A binder for this site must grip a surface made largely of loops, where prolines, glycines and a few aromatic and sulfur-containing side chains lie among charged groups and exposed backbone. The chemical problem is to cover the greasy patches without stranding polar atoms that would otherwise bond to water. The target is a putative kinase inhibitor protein from bacteria.

Target sequence: MSWTLSSPAFSENQRIPDRHTCKGVDVSPELHWSAPPSGTVELALIMDDPDAPMGTWTHWTIYGISPDTMSLPENVDRGARVASINAAQGLTSYGTTGYGGPCPPPGLVHRYFFKLFALSEPSGLPPAASIENVWAVVKKLSIAETQLMGTFGR

Starting binder, a minibinder of 69 residues: MSEEDKKELDKLLEKFEKAIKEGNPEEAFEELMEFFKERGFSDNMLKKEQRIYHKKGPEAALEYIKLYR

The predicted pose of the binder on its target:
Amino acid sequence: MSWTLSSPAFSENQRIPDRHTCKGVDVSPELHWSAPPSGTVELALIMDDPDAPMGTWTHWTIYGISPDTMSLPENVDRGARVASINAAQGLTSYGTTGYGGPCPPPGLVHRYFFKLFALSEPSGLPPAASIENVWAVVKKLSIAETQLMGTFGR
Amino acid sequence: MSEEDKKELDKLLEKFEKAIKEGNPEEAFEELMEFFKERGFSDNMLKKEQRIYHKKGPEAALEYIKLYR
């Protein structure tokens, strides 16, 4: 069985409900995943939009997630520390921590990728880490990746 | 946006473009931000426009905001 990431809010390649976007209350979607590979000591998630007109827009970074954790609830608090799951959140392209949902300009439908990474070593990332530092660590330590893609357009 | 809102946006965009060429774009940009805020545009949209302005410059912000016309 491959490592999988899903949401009860939307299916792969389907529209992200308004609730999880700037057209609604803009809360993070509930996410579920299967057990990560053996050797995983930390999970990290990065959500981004590669179709943004001014370059890739990073909507969410959350890391320090235990490999024993198999889901994120809807509406994860936006703070740099997420006490409920003992995790941390970094900066987004919005310049703030925590989930900031799809908000594309009028025009084409954009693809939004929720990418979950299994890390073989602790990331060591502090709360409110920069997007660049989150990626540098993820690229260095990742032993597996899974993703869920949803769409949204105005 | 209503047709009236689109006309007002066009006027503000022309003002912003002129202000960019004159080297003093900040006040005209803030007028655009107030225009969107007064019409109920989300905090995410306002933050995105502001980040583009500050990270990529006023000309990039102008091109981005024109997508809302």

The structures are all computed, and every effect on binding is judged from how a prediction rates the interface, with nothing measured.

At the start, the binder's third helix lies against the target's Y94, C103, W57 and M54, while its fourth helix meets the target's P53, M54, P105 and P106. Each variant is built on the working design, the best so far, and compared with it. Every swap is in the binder.

What does K47L do in the third helix, where the lysine rests against the target's Y94? Predicted binding is improved, and the swap enters the working design. The leucine only grazes Y94, and binder R51 loses its contact with target G95, so added packing does not explain the gain. Leucine may simply support the helix well while removing a flexible, charged side chain from the edge of the interface.

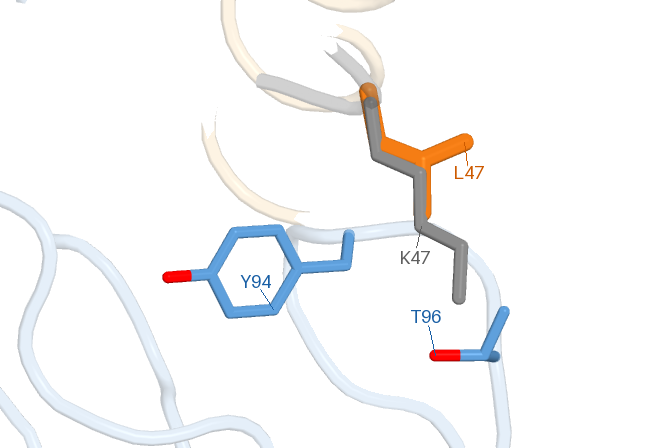
K47L beside target Y94 and T96, with the old side chain gray, the new one orange and target residues blue. In every panel, a dashed line is a polar contact in that particular model; some don't hold up in repeat predictions, and the text doesn't count them.

How do K48R and Y64L fare together? K48 lies against the target's W57 and Y94 and hydrogen-bonds to the backbone of C103, while Y64, in the fourth helix, covers target P53, M54 and P105. The pair outperforms the working design in silico and is kept. R48 retains only W57, and L64 only P53. However, binder N44 gains contact with target C22 and a hydrogen bond to the G101 backbone, and binder I52 reaches W57. The third helix may be seating better, though neither swap can be credited alone.

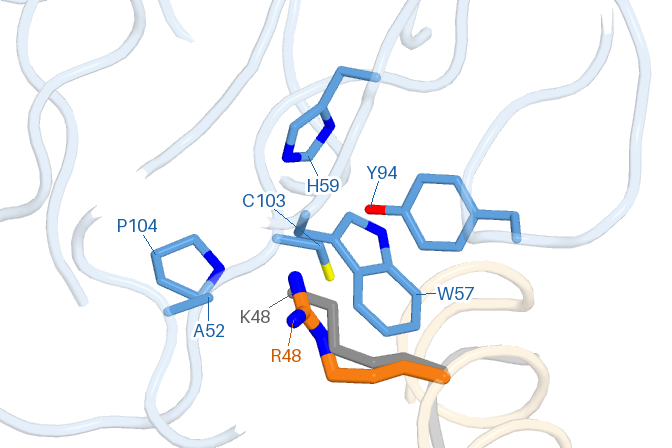
K48R among target A52, W57, H59, Y94, C103 and P104.

What follows from E63M, at a fourth-helix glutamate that just brushes the target's M54? Predicted binding is essentially unchanged, and E63 stays. The methionine does settle against M54, but a contact between two flexible side chains at the rim probably adds little.

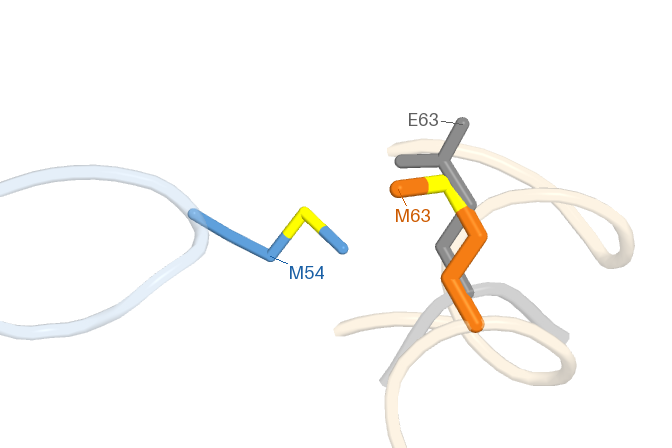
E63M next to target M54.

What happens with R48M and R51Y, which replace third-helix arginines lying on the target's W57 and Y94, respectively? The variant is expected to reduce affinity sharply and is set aside. No reliable bound arrangement emerges. Arginine offers a long stem for packing and a flat, charged tip that can lie on aromatic rings or donate hydrogen bonds. Losing that combination may be costly at either position or both.

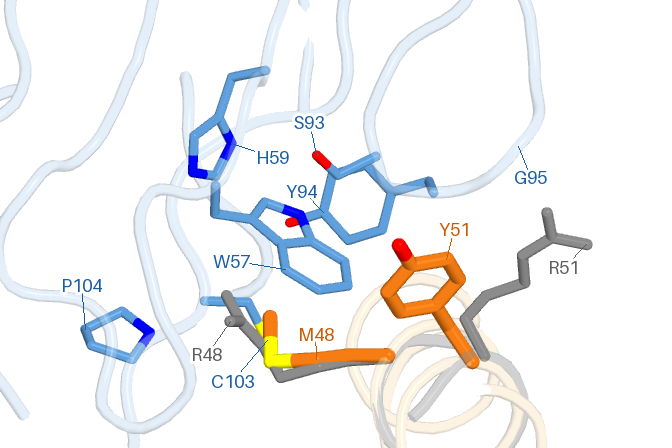
R48M and R51Y with target W57, H59, S93, Y94, G95, C103 and P104.

And L47Y with R48L, where L47 touches the target's Y94 and R48 its W57? This variant underperforms badly in silico, with no dependable placement on the target, and is dropped. Like the preceding variant, it puts a nonpolar side chain at 48, which suggests that greasiness alone is insufficient there. The bulky tyrosine at 47 could also be responsible.

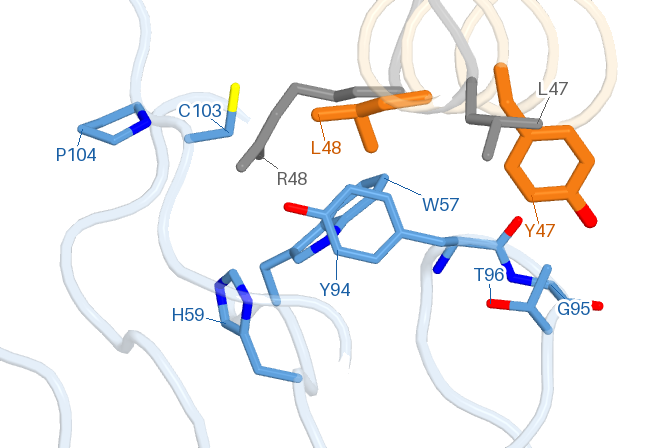
R48L and L47Y, overlaid on the earlier design's pose, with target W57, H59, Y94, G95, T96, C103 and P104.

What comes of combining R51L with Y68K? R51 leans on the target's Y94, and Y68, near the binder's end, lies over target P105 and P106. Predicted binding is greatly reduced, the docking becomes uncertain, and neither swap is kept. Leucine lacks arginine's reach and polar tip, while lysine lacks the aromatic face that suits proline rings. Either loss could account for the result.

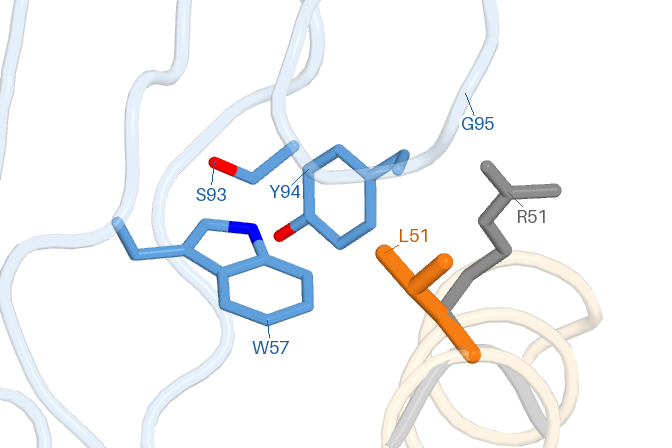
R51L, overlaid on the earlier design's pose, near target W57, S93, Y94 and G95.

What does R51E do by itself to the position beside the target's Y94? It is expected to reduce affinity severely, so R51 remains. The complex again has no trustworthy geometry, and this time a single swap is responsible. Glutamate is shorter, opposite in charge and unable to donate a hydrogen bond to the target's S93 backbone, as R51 does in the starting design. Together with the tyrosine and leucine variants, this suggests a need for arginine's reach and positive tip.

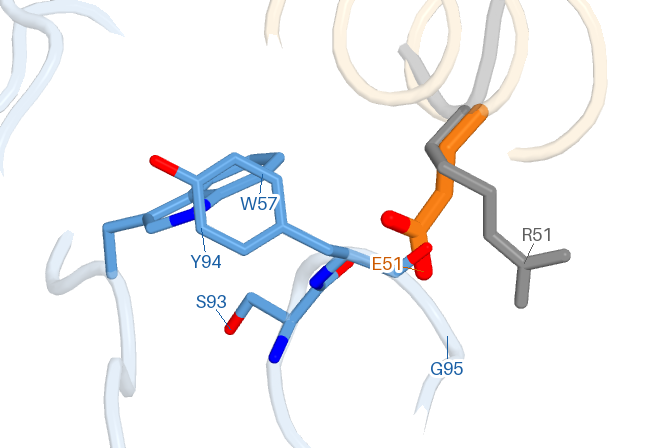
R51E, overlaid on the earlier design's pose, near target W57, S93, Y94 and G95.

Next, what of L47V and K56E, at third-helix residues that contact the target's Y94 and M54, respectively? The pair falls far behind the working design in silico and is discarded. With no credible bound structure, the cause is open. Valine is shorter than leucine and less comfortable in a helix, and the charge reversal at 56 could also contribute.

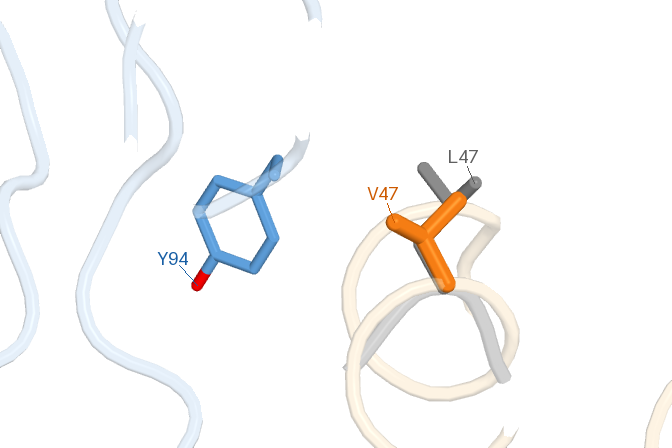
L47V beside target Y94.

How does the interface respond to N44L and M45D, early in the third helix? N44 touches the target's C22, Y94 and C103 and hydrogen-bonds to D26 and the G101 backbone, whereas M45 only skims C103. Predicted binding is improved, and both swaps are carried forward. L44 gives up the hydrogen bonds but nestles among target C22, D26, Y94, G100, G101 and C103, and D45 forms a salt bridge with target R154. Binder R48 now reaches target P105 and comes close to R154, so the aspartate may also ease repulsion between those arginines. Packing and charge pairing are both plausible sources of the gain, and this variant cannot separate them.

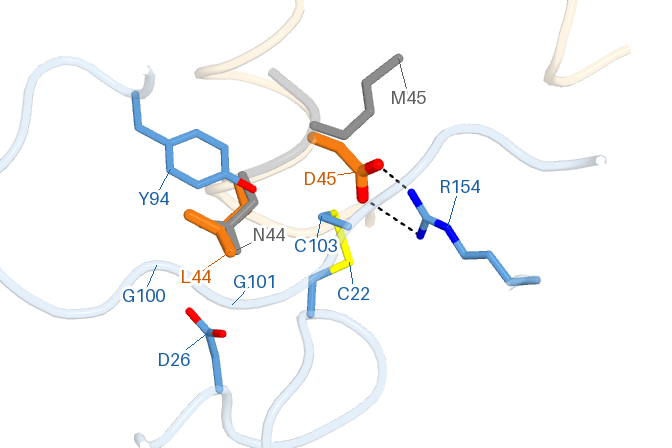
N44L and M45D with target C22, D26, Y94, G100, G101, C103 and R154.

What is the effect of L67K, where the fourth-helix leucine sits on the target's P105? Predicted binding is reduced by a wide margin, and the leucine stays. The lysine makes no lasting contact with the target. A proline ring offers a nonpolar surface and nothing to pair with a charge, so the swap probably removes a hydrophobic support for this helix.

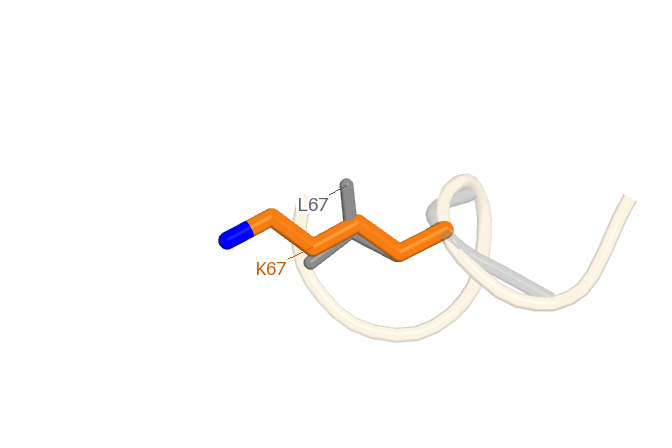
L67K, with the old binder overlaid on the new pose and no target residue near enough to draw.

What about L44F with I52Q? L44 occupies the hollow around the target's C22, Y94 and C103, and I52 lies against target M54 and W57. The variant is expected to reduce affinity greatly and is not adopted. It has no well-defined position on the target. Phenylalanine may be too large for the hollow, and glutamine brings a polar amide to a greasy patch, but the blame cannot be divided.

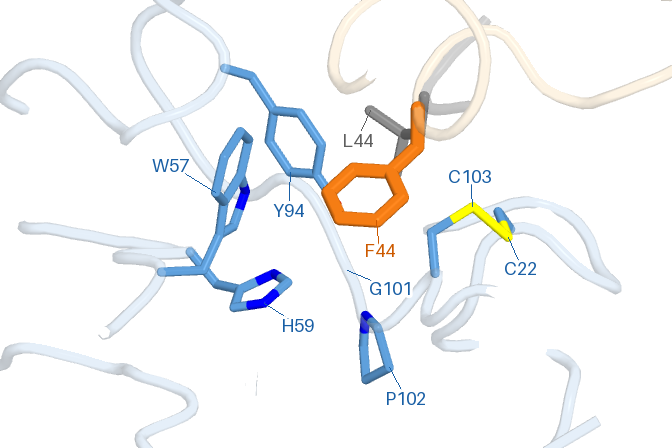
L44F, overlaid on the earlier design's pose, among target C22, W57, H59, Y94, G101, P102 and C103.

What does S42P change in the loop before the third helix, where serine makes only glancing contact with the target's C22 and C103? The swap is expected to enhance affinity and joins the working design. Proline sits against C22. Binder R48 picks up target Y94 and binder L67 picks up P53, although binder L64 leaves M54. The ring likely adds nonpolar contact while stiffening the approach to the helix.

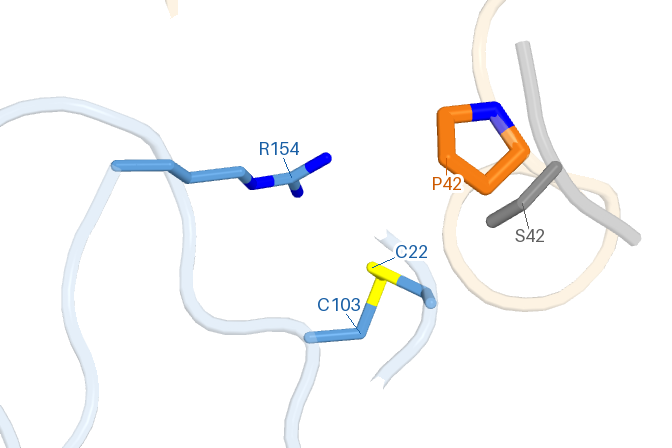
S42P near target C22, C103 and R154.

How does A60K fare, at a fourth-helix alanine that scarcely reaches the target's M54? It underperforms in silico, and the alanine is retained. Both K60 and binder L64 now contact M54, but binder L67 loses target P53. The longer side chain may shift the helix, trading useful packing for less useful contact.

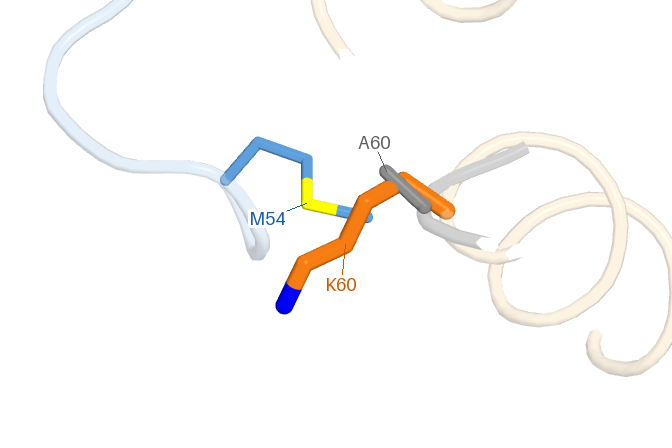
A60K next to target M54.

What happens with K56Q, at a lysine that now only brushes the target's M54? Predicted binding is about the same, so the working design keeps K56. Glutamine makes a hydrogen bond to the M54 backbone. At an exposed edge, such a bond may do little more than replace one to water.

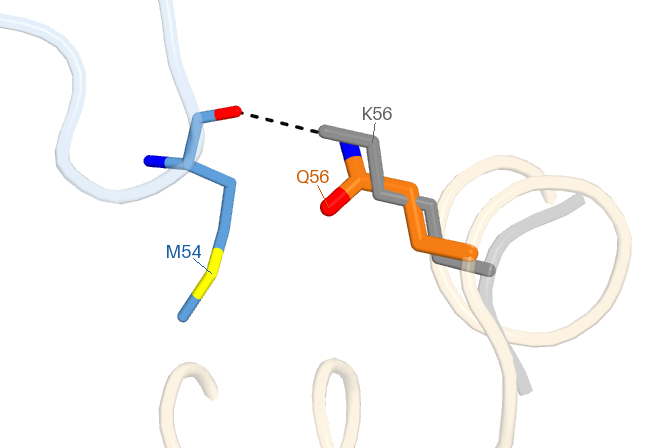
K56Q next to target M54.

What does E63M do on the present working design, where the glutamate still grazes the target's M54? Predicted binding is again effectively unchanged, and the swap is left out. This time the methionine also hardly meets M54, consistent with a position peripheral to the interface.

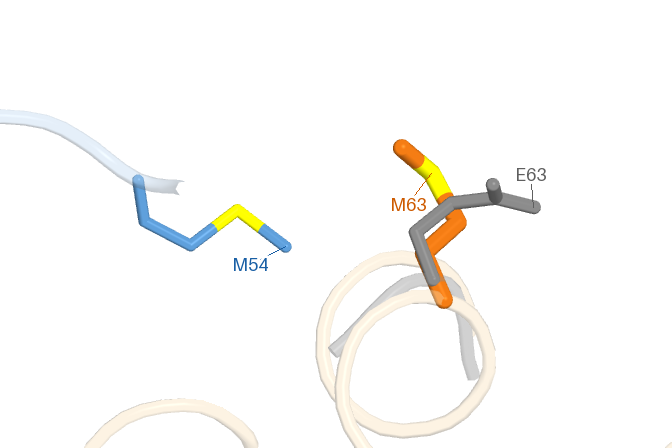
E63M with target M54.

And A60I, at the alanine on the fringe of the target's M54? Predicted binding is strongly reduced, so A60 stays. Isoleucine finds no stable target contact, and binder R48, I52 and L67 lose target Y94, W57 and P53, respectively. Since lysine also fares worse here, a small side chain may be what lets the helices sit properly.

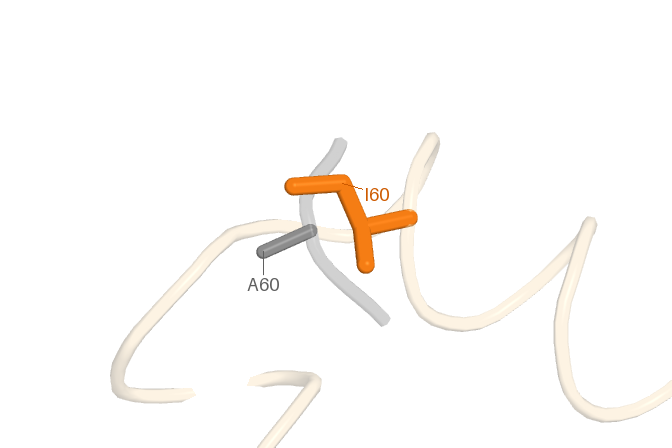
A60I, with no target residue near enough to draw.

What do K56Q and A60K do in combination, when both original residues lie just within reach of the target's M54? They underperform heavily in silico and are not kept. Q56, K60 and binder L64 all press against M54, yet the predicted loss exceeds that with A60K alone. The contacts do not explain the size of the drop, but they show that more contact with this methionine need not help.

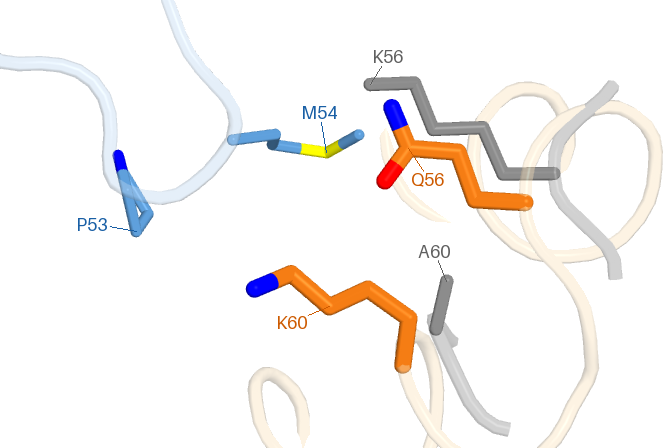
K56Q and A60K with target P53 and M54.

What results from L44F with R51F? L44 lies among the target's C22, Y94, G100, G101 and C103, while R51 now rests on target W57 and G95 and hydrogen-bonds to the S93 backbone. Affinity is expected to fall steeply, and the working design stands. No convincing complex is predicted. Phenylalanine cannot supply the hydrogen bond at 51 and may crowd the hollow at 44, although it is never tested alone at either position.

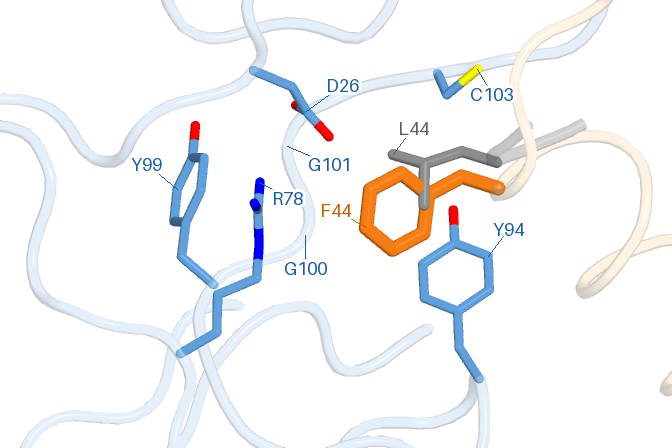
L44F with target D26, R78, Y94, Y99, G100, G101 and C103.

The best design overall carries S42P, N44L, M45D, K47L, K48R and Y64L. It far outperforms the starting binder in silico, and its interface is predicted with confidence.

Final binder: MSEEDKKELDKLLEKFEKAIKEGNPEEAFEELMEFFKERGFPDLDLLREQRIYHKKGPEAALELIKLYR

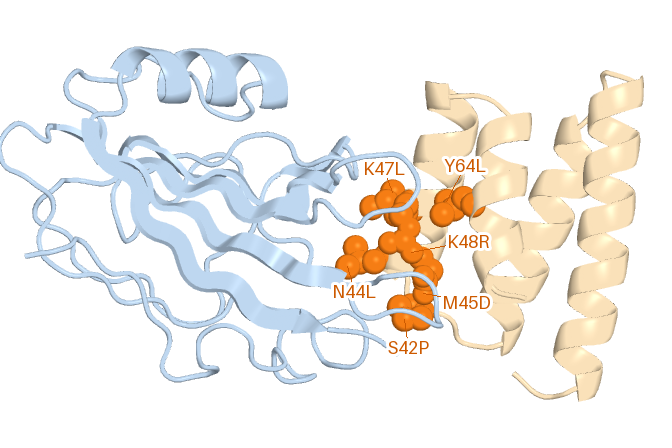
The whole final complex, with the target pale blue, the binder pale orange and side chains that differ from the start as orange spheres.

Against this target, the predictions favor a third helix that combines compact nonpolar side chains with well-placed charges. Binder P42 covers target C22, L44 fills the hollow beside C103, L47 meets Y94, and I52 spans M54 and W57. An aspartate at 45 pairs with target R154. Arginines at 48 and 51 lie against target W57 and, in the final structure, hydrogen-bond to the backbones of C103 and S93, respectively. On the fourth helix, the predictions favor nonpolar cover for the target's prolines, with binder L64 on P53, L67 on P53 and P105, and Y68 on P105 and P106, along with a small alanine at 60.

The clearest things to avoid, because single swaps reduce predicted binding, are an acid at 51, lysine at 67 and larger side chains at 60. Paired swaps give less certain warnings against phenylalanine at 44, tyrosine or valine at 47, nonpolar replacements for either arginine, glutamine at 52, glutamate at 56 and lysine at 68. Extra contacts with the target's M54 from binder positions 56, 60 or 63 bring no predicted benefit.